# Side-chain preferences of a minibinder against a uracil-DNA glycosylase-like domain

## The starting design and its site

The starting design was a 78-residue minibinder that laid two helices and a loop against a uracil-DNA glycosylase-like domain-containing protein from the bacterial candidate phyla.

Target sequence: MSKTIFFIGLSHKLDKNGKLIPAFSSETASGKILQELKNRLPESNLYFSNLVKIAPLDINSKLRYPNHEEMLSGLLEIKKEILTLKSDLIFLCGNQVSEFIKNNLSLVDYPFVKKMIKIYHPSYISVYKKHQKEDYINTICEIIREL

Starting binder sequence: MSELEEQAEQAQEVLNRYLKALGPFEYEIVDDNTVRFSNPGISVVLTLDDIEELLERAVLFGDDFTSEDIVKFLRERQ

All structures were modelled, and all effects on binding were computed from them rather than measured.

On helix 1 of the binder, Glu3, Gln7 and Gln10 reached target Lys129, Tyr124 and Tyr128, respectively. On helix 2, Glu52, Leu55, Glu56 and Val59 covered a surface built around target Tyr120, Tyr124 and Tyr128, with Glu56 also meeting target Gly94, Asn95 and Gln96. Binder Leu60 touched target Lys13 and His121, while binder Phe61 and Asp64 rested on the target loop from Lys62 to Tyr65. Each candidate was made from, and compared with, the best design so far, termed the template.

## The tyrosine surface and its borders

The first mutation, L55F, was predicted to weaken binding severely. Binder Leu55 had nestled against target Tyr124 and Tyr128, whereas the phenylalanine variant could not be placed reliably. A rigid ring may have been too bulky for this space.

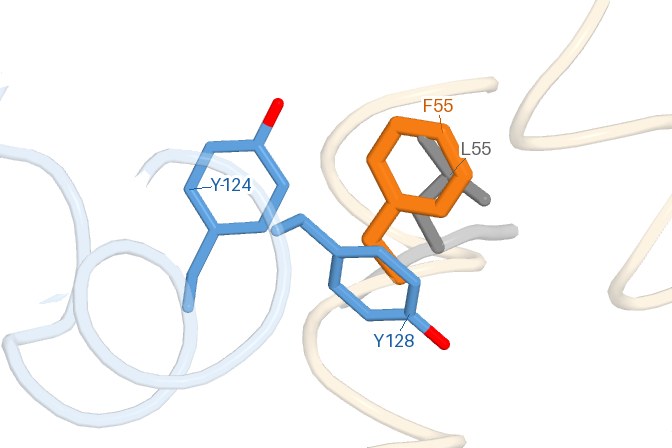
L55F beside target Tyr124 and Tyr128, with the old side chain in gray, the new one in orange and target residues in blue. Here and below, any dashes link polar atoms that lie close in one sampled model; only those that persist from model to model count as bonds in the text.

E52D ranked lower than the template. The aspartate hydrogen-bonded to target Tyr120 and Tyr124 but lost the glutamate's packing against Tyr120, suggesting that side-chain length mattered. Nearby, binder Leu55 lost its backbone hydrogen bond to target Tyr128, and binder Glu56 lost its packing on target Asn95 and its bond to the Gln96 backbone.

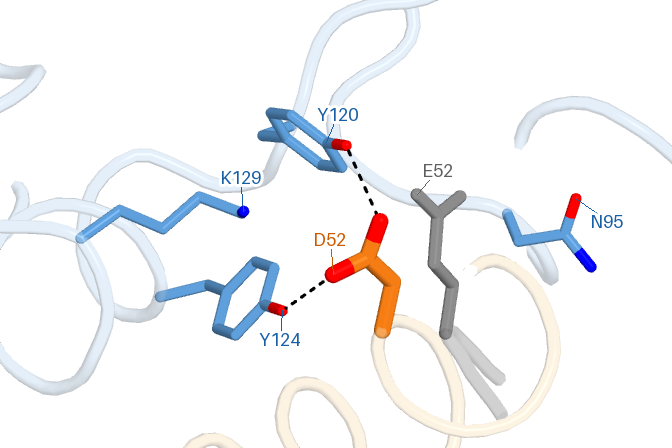
E52D with target Asn95, Tyr120, Tyr124 and Lys129.

E3M+Q10N was expected to reduce affinity. The uncharged Met3 only grazed target Lys129, where Glu3 had formed a salt bridge, and Asn10 lay against target Tyr128 without Gln10's hydrogen bond to its backbone. The same Leu55 and Glu56 contacts also lapsed. The effects of the two mutations could not be separated.

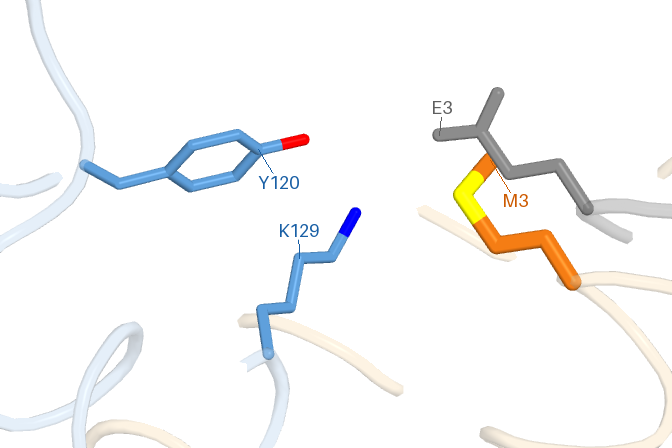
E3M with target Tyr120 and Lys129.

R57N was predicted to be damaging. Binder Arg57 had scarcely reached target Tyr65 and Gln96, while asparagine packed against the former and hydrogen-bonded to the latter. These gains did not explain the result, although the Leu55 and Glu56 losses recurred.

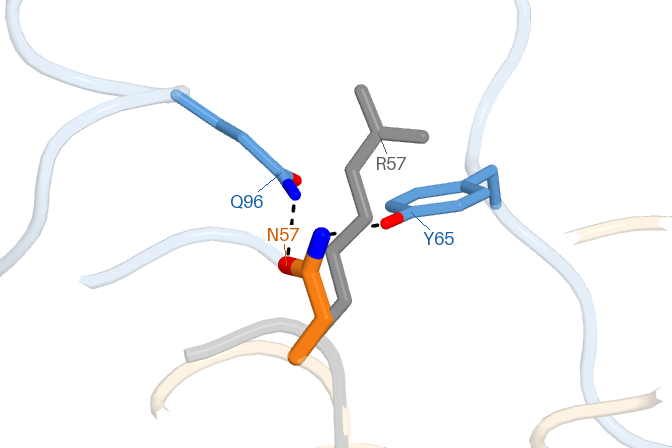
R57N with target Tyr65 and Gln96.

The E52A candidate ranked far lower. Alanine could reproduce neither the hydrogen bond to target Tyr120 nor, presumably, the packing along Tyr120 and Tyr124, and no dependable binding mode emerged. Taken with E52D, this suggested that the cost grew as the side chain shortened.

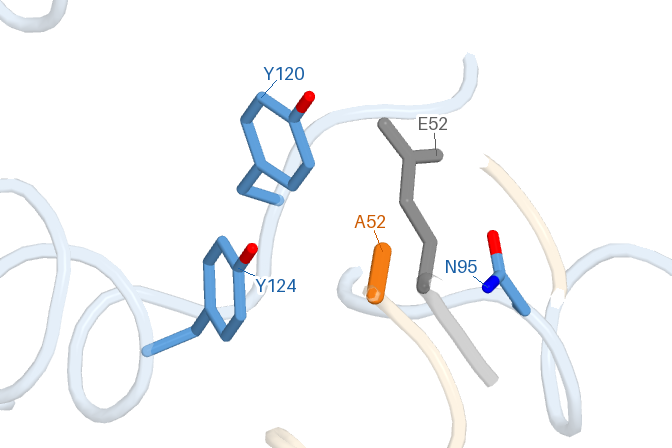
E52A with target Asn95, Tyr120 and Tyr124.

## The target loops and the end of helix 2

D64E was predicted to be tolerated, ranking about level with the template, and was not carried forward. Glutamate still lay against target Lys62 and Leu63 but gave up the hydrogen bond to the Leu63 backbone, which therefore seemed dispensable.

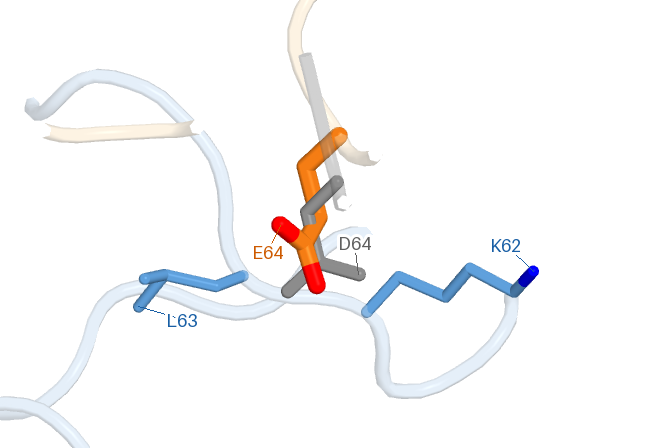
D64E with target Lys62 and Leu63.

R57L+D64K was predicted to weaken binding. Its placement on the target was uncertain, so no new contacts could be assigned. Replacing binder Asp64 with a positive charge beside target Lys62 may have caused repulsion, but the removal of binder Arg57 could also have contributed.

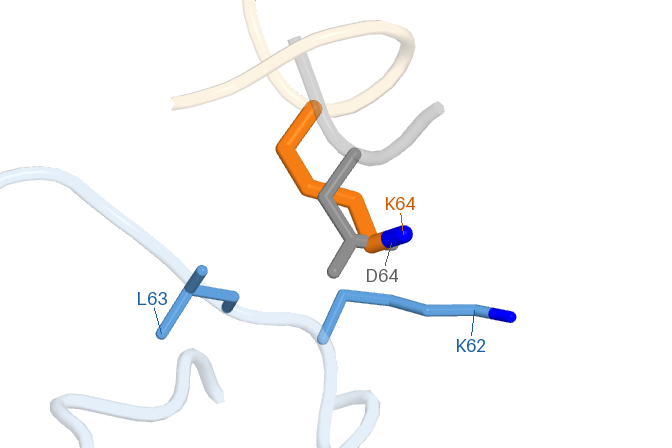
D64K with target Lys62 and Leu63.

L60I ranked lower. Like leucine, isoleucine packed against target His121 and bonded through its backbone to target Lys13, while the Leu55 and Glu56 losses reappeared. Branching close to the backbone may have suited the helix less well, but the residue's own contacts offered no explanation.

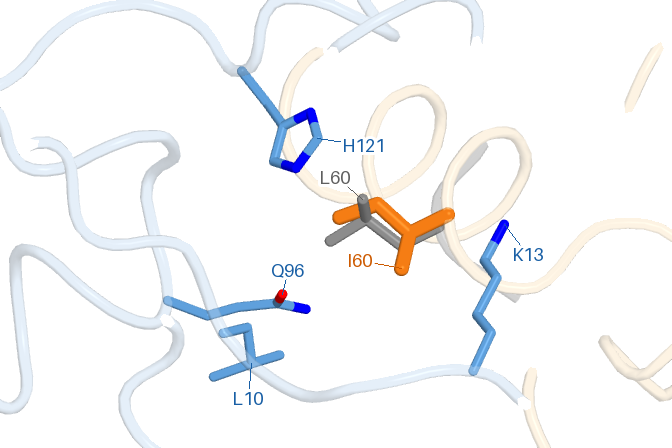
L60I with target Leu10, Lys13, Gln96 and His121.

For E3L+F61Y, the prediction was reduced affinity. Leucine could not keep the salt bridge to target Lys129, and tyrosine added a hydroxyl to a ring that had rested on target Leu63, Arg64 and Tyr65. The modelled complex was too uncertain to implicate either mutation.

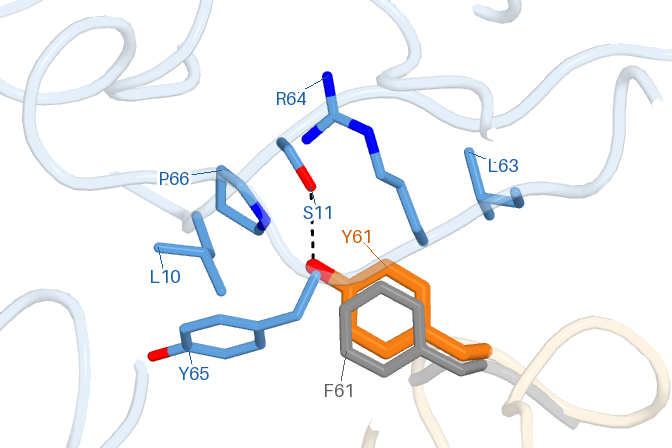
F61Y with nearby target residues, including Leu63, Arg64, Tyr65 and Pro66.

V59F was predicted to be damaging. Binder Val59 had fitted against target Ser123, Val127 and Tyr128. Phenylalanine gained contacts with target Lys13, His121 and Tyr124 but left Val127, and binder Gln10 and Glu56 lost hydrogen bonds to the target backbone. The larger ring may have spread its contacts at its neighbours' expense.

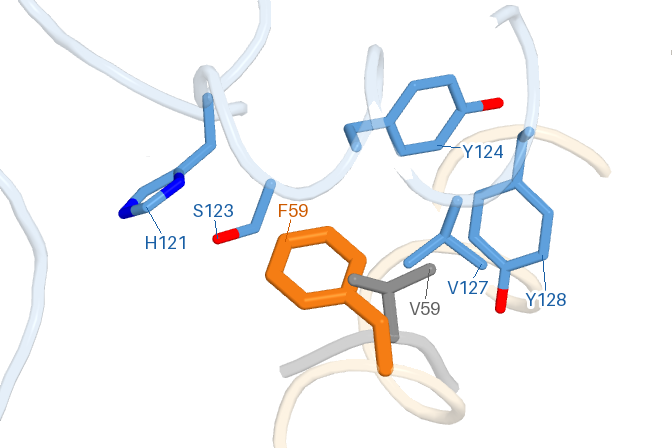
V59F with target His121, Ser123, Tyr124, Val127 and Tyr128.

## Around target Tyr128 and His121

Q10A left the ranking essentially unchanged and was not retained. Alanine still touched target Tyr128, and binder Gln7 took over the hydrogen bond to its backbone, perhaps compensating together with a new salt bridge from binder Glu52 to target Lys129. The recurrent Leu55 and Glu56 losses appeared here too, so they did not necessarily entail a lower rank.

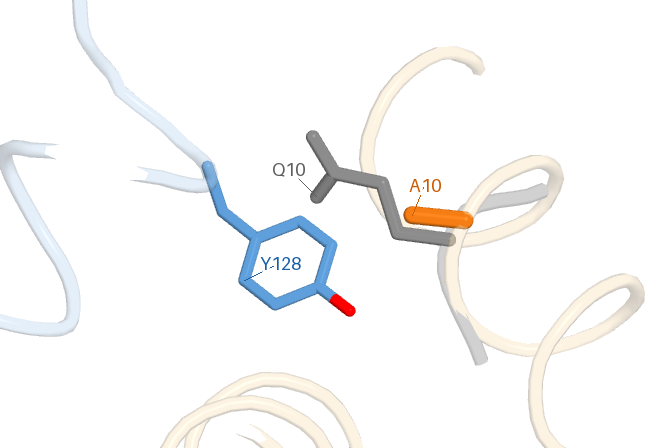
Q10A with target Tyr128.

L60E was expected to reduce affinity. The backbone bond to target Lys13 survived, but the side chain's packing shifted from target His121 to Leu10. A carboxylate was probably costly to shield from water where leucine had sat.

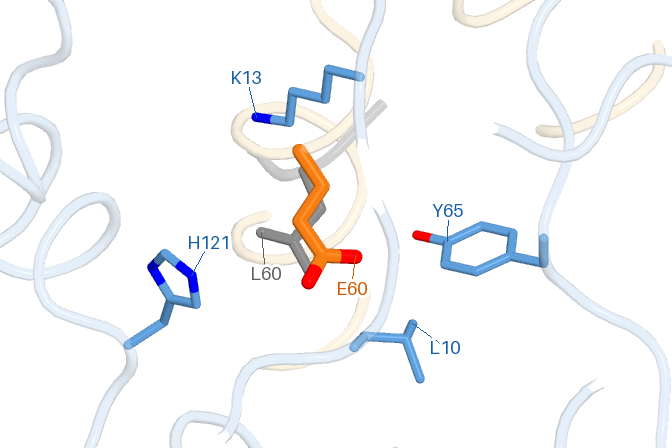
L60E with target Leu10, Lys13, Tyr65 and His121.

L55E+F61Y ranked below the template. Both residues kept their packing partners, and Glu55 gained a hydrogen bond to target Tyr124 while binder Gln7 lost its own. Binder Glu56 also loosened its hold on target Gln96. Charge against the target's tyrosine rings may have been unfavourable, although neither mutation was tested alone.

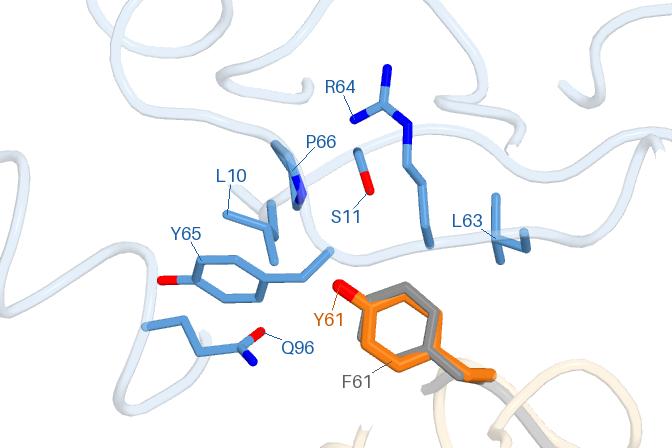
F61Y with surrounding target residues, including Leu63, Arg64, Tyr65 and Gln96.

## The polar edge along helix 1

E3D+Q10N was predicted to strengthen binding and became the template. Asp3 kept the salt bridge to target Lys129 and added a hydrogen bond to Gln132, while Asn10 preserved the packing and backbone bond at target Tyr128. Binder Val59 gained a backbone bond to target Lys13, although Leu55 and Glu56 shed some contacts. Since E3M+Q10N had ranked lower, aspartate was evidently preferred to methionine at position 3, plausibly for its charge. The contribution of Q10N remained unresolved.

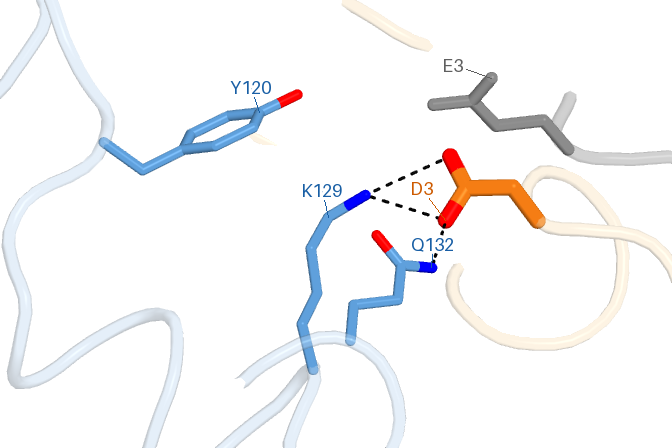
E3D with target Tyr120, Lys129 and Gln132.

On this template, E6Q was predicted to be damaging. Binder Glu6 had hydrogen-bonded to target His131, whereas glutamine found no lasting partner. Because the two side chains are similar in size, the carboxylate probably sustained the contact.

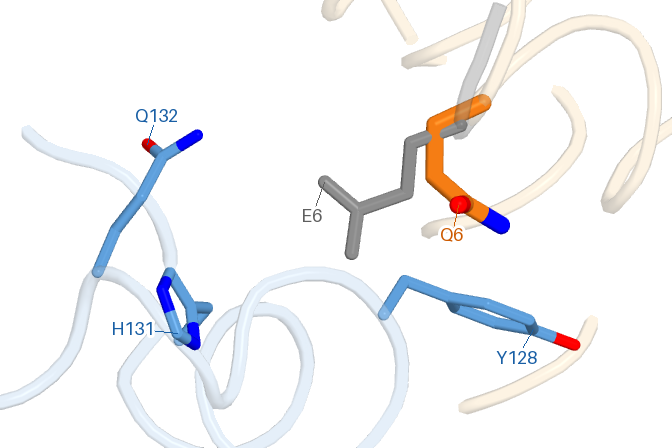
E6Q with target Tyr128, His131 and Gln132.

## Along helix 2

E52R+E53Q was expected to reduce affinity. Arg52 kept the contacts with target Tyr120 but left Tyr124, and Gln53 merely lay against target Asn95, where Glu53 had hydrogen-bonded to Asn95 and Gln96. Binder Asp3 also lost its bond to target Gln132. Acidic side chains appeared better suited here, though the effect could not be assigned to one position.

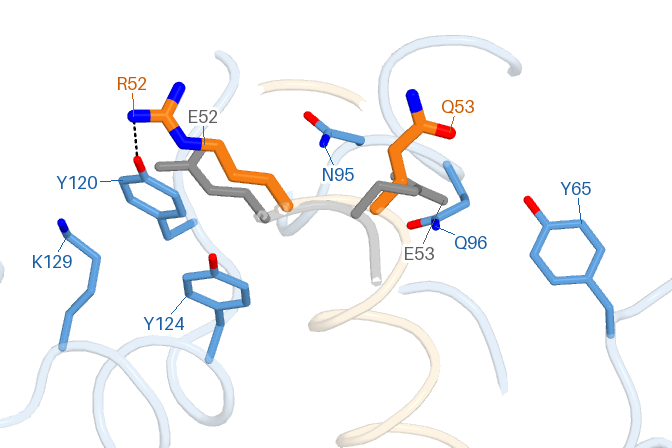
E52R+E53Q with target Tyr65, Asn95, Gln96, Tyr120, Tyr124 and Lys129.

D49S ranked higher and was carried forward. Neither aspartate nor serine made persistent contact with the target from this position on helix 2, so the contacts did not account for the gain. An indirect effect on the helix or its local charge was possible.

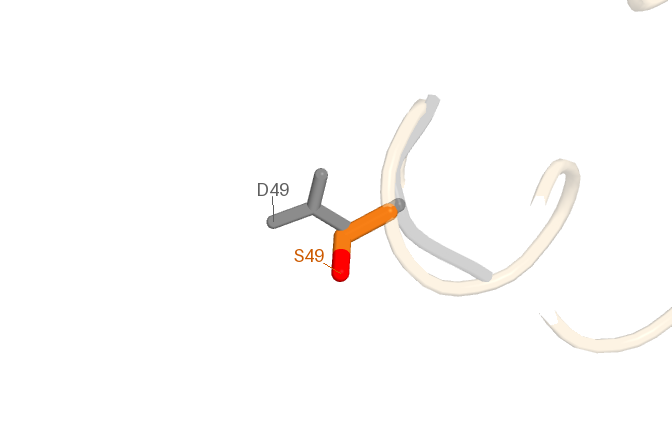
D49S, with no target residue close enough to be drawn.

F61L was predicted to be advantageous and joined the template. Leucine remained against target Leu63 and Arg64 but gave up the ring's contact with Tyr65. Elsewhere, binder Gln7 gained packing on target Tyr124, and binder Glu53 lost its bond to target Asn95. The smaller hydrophobic side chain may have settled more easily against the loop.

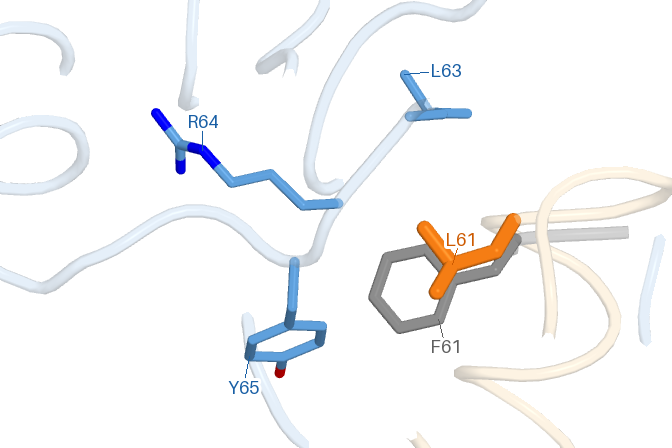
F61L with target Leu63, Arg64 and Tyr65.

## The interface as a whole

The best design combined E3D+Q10N+D49S+F61L. It ranked far above the starting design, and its interface was modelled with confidence.

Final binder sequence: MSDLEEQAENAQEVLNRYLKALGPFEYEIVDDNTVRFSNPGISVVLTLSDIEELLERAVLLGDDFTSEDIVKFLRERQ

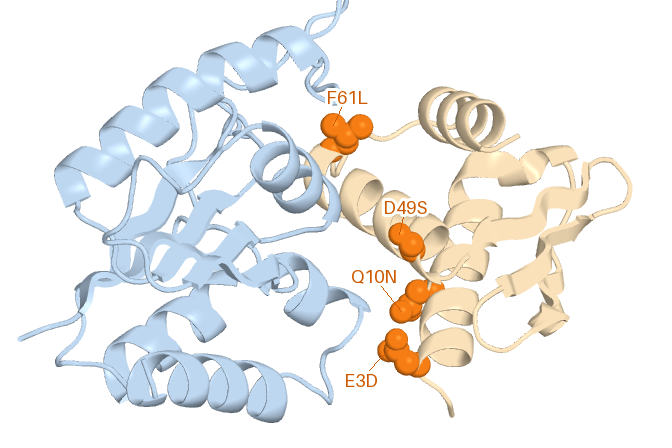
The final complex, with the target in pale blue, the binder in pale orange and side chains that differ from the start as orange spheres.

The predictions favoured a binder whose second helix covered target Tyr120, Tyr124 and Tyr128 with a full-length glutamate at position 52, leucine at 55 and a compact valine at 59. Binder Glu53 and Glu56 engaged the target segment from Gly94 to Gln96, although Glu53 was changed only in a pair and Glu56 never. Against the target's Leu63 to Tyr65 stretch, leucine was preferred at binder positions 60 and 61, and arginine over asparagine at 57. On helix 1, the predictions favoured acidic residues at 3 and 6, facing target Lys129 and His131. Position 10 tolerated a smaller side chain, position 64 accepted either acid, and serine outranked aspartate at 49.

The changes most strongly disfavoured were phenylalanine at 55 and truncation to alanine at 52, followed by others such as a ring at 59 and glutamate or isoleucine at 60. Additional contacts alone did not ensure stronger predicted binding, which seemed to depend more on matching size and charge to each part of the target.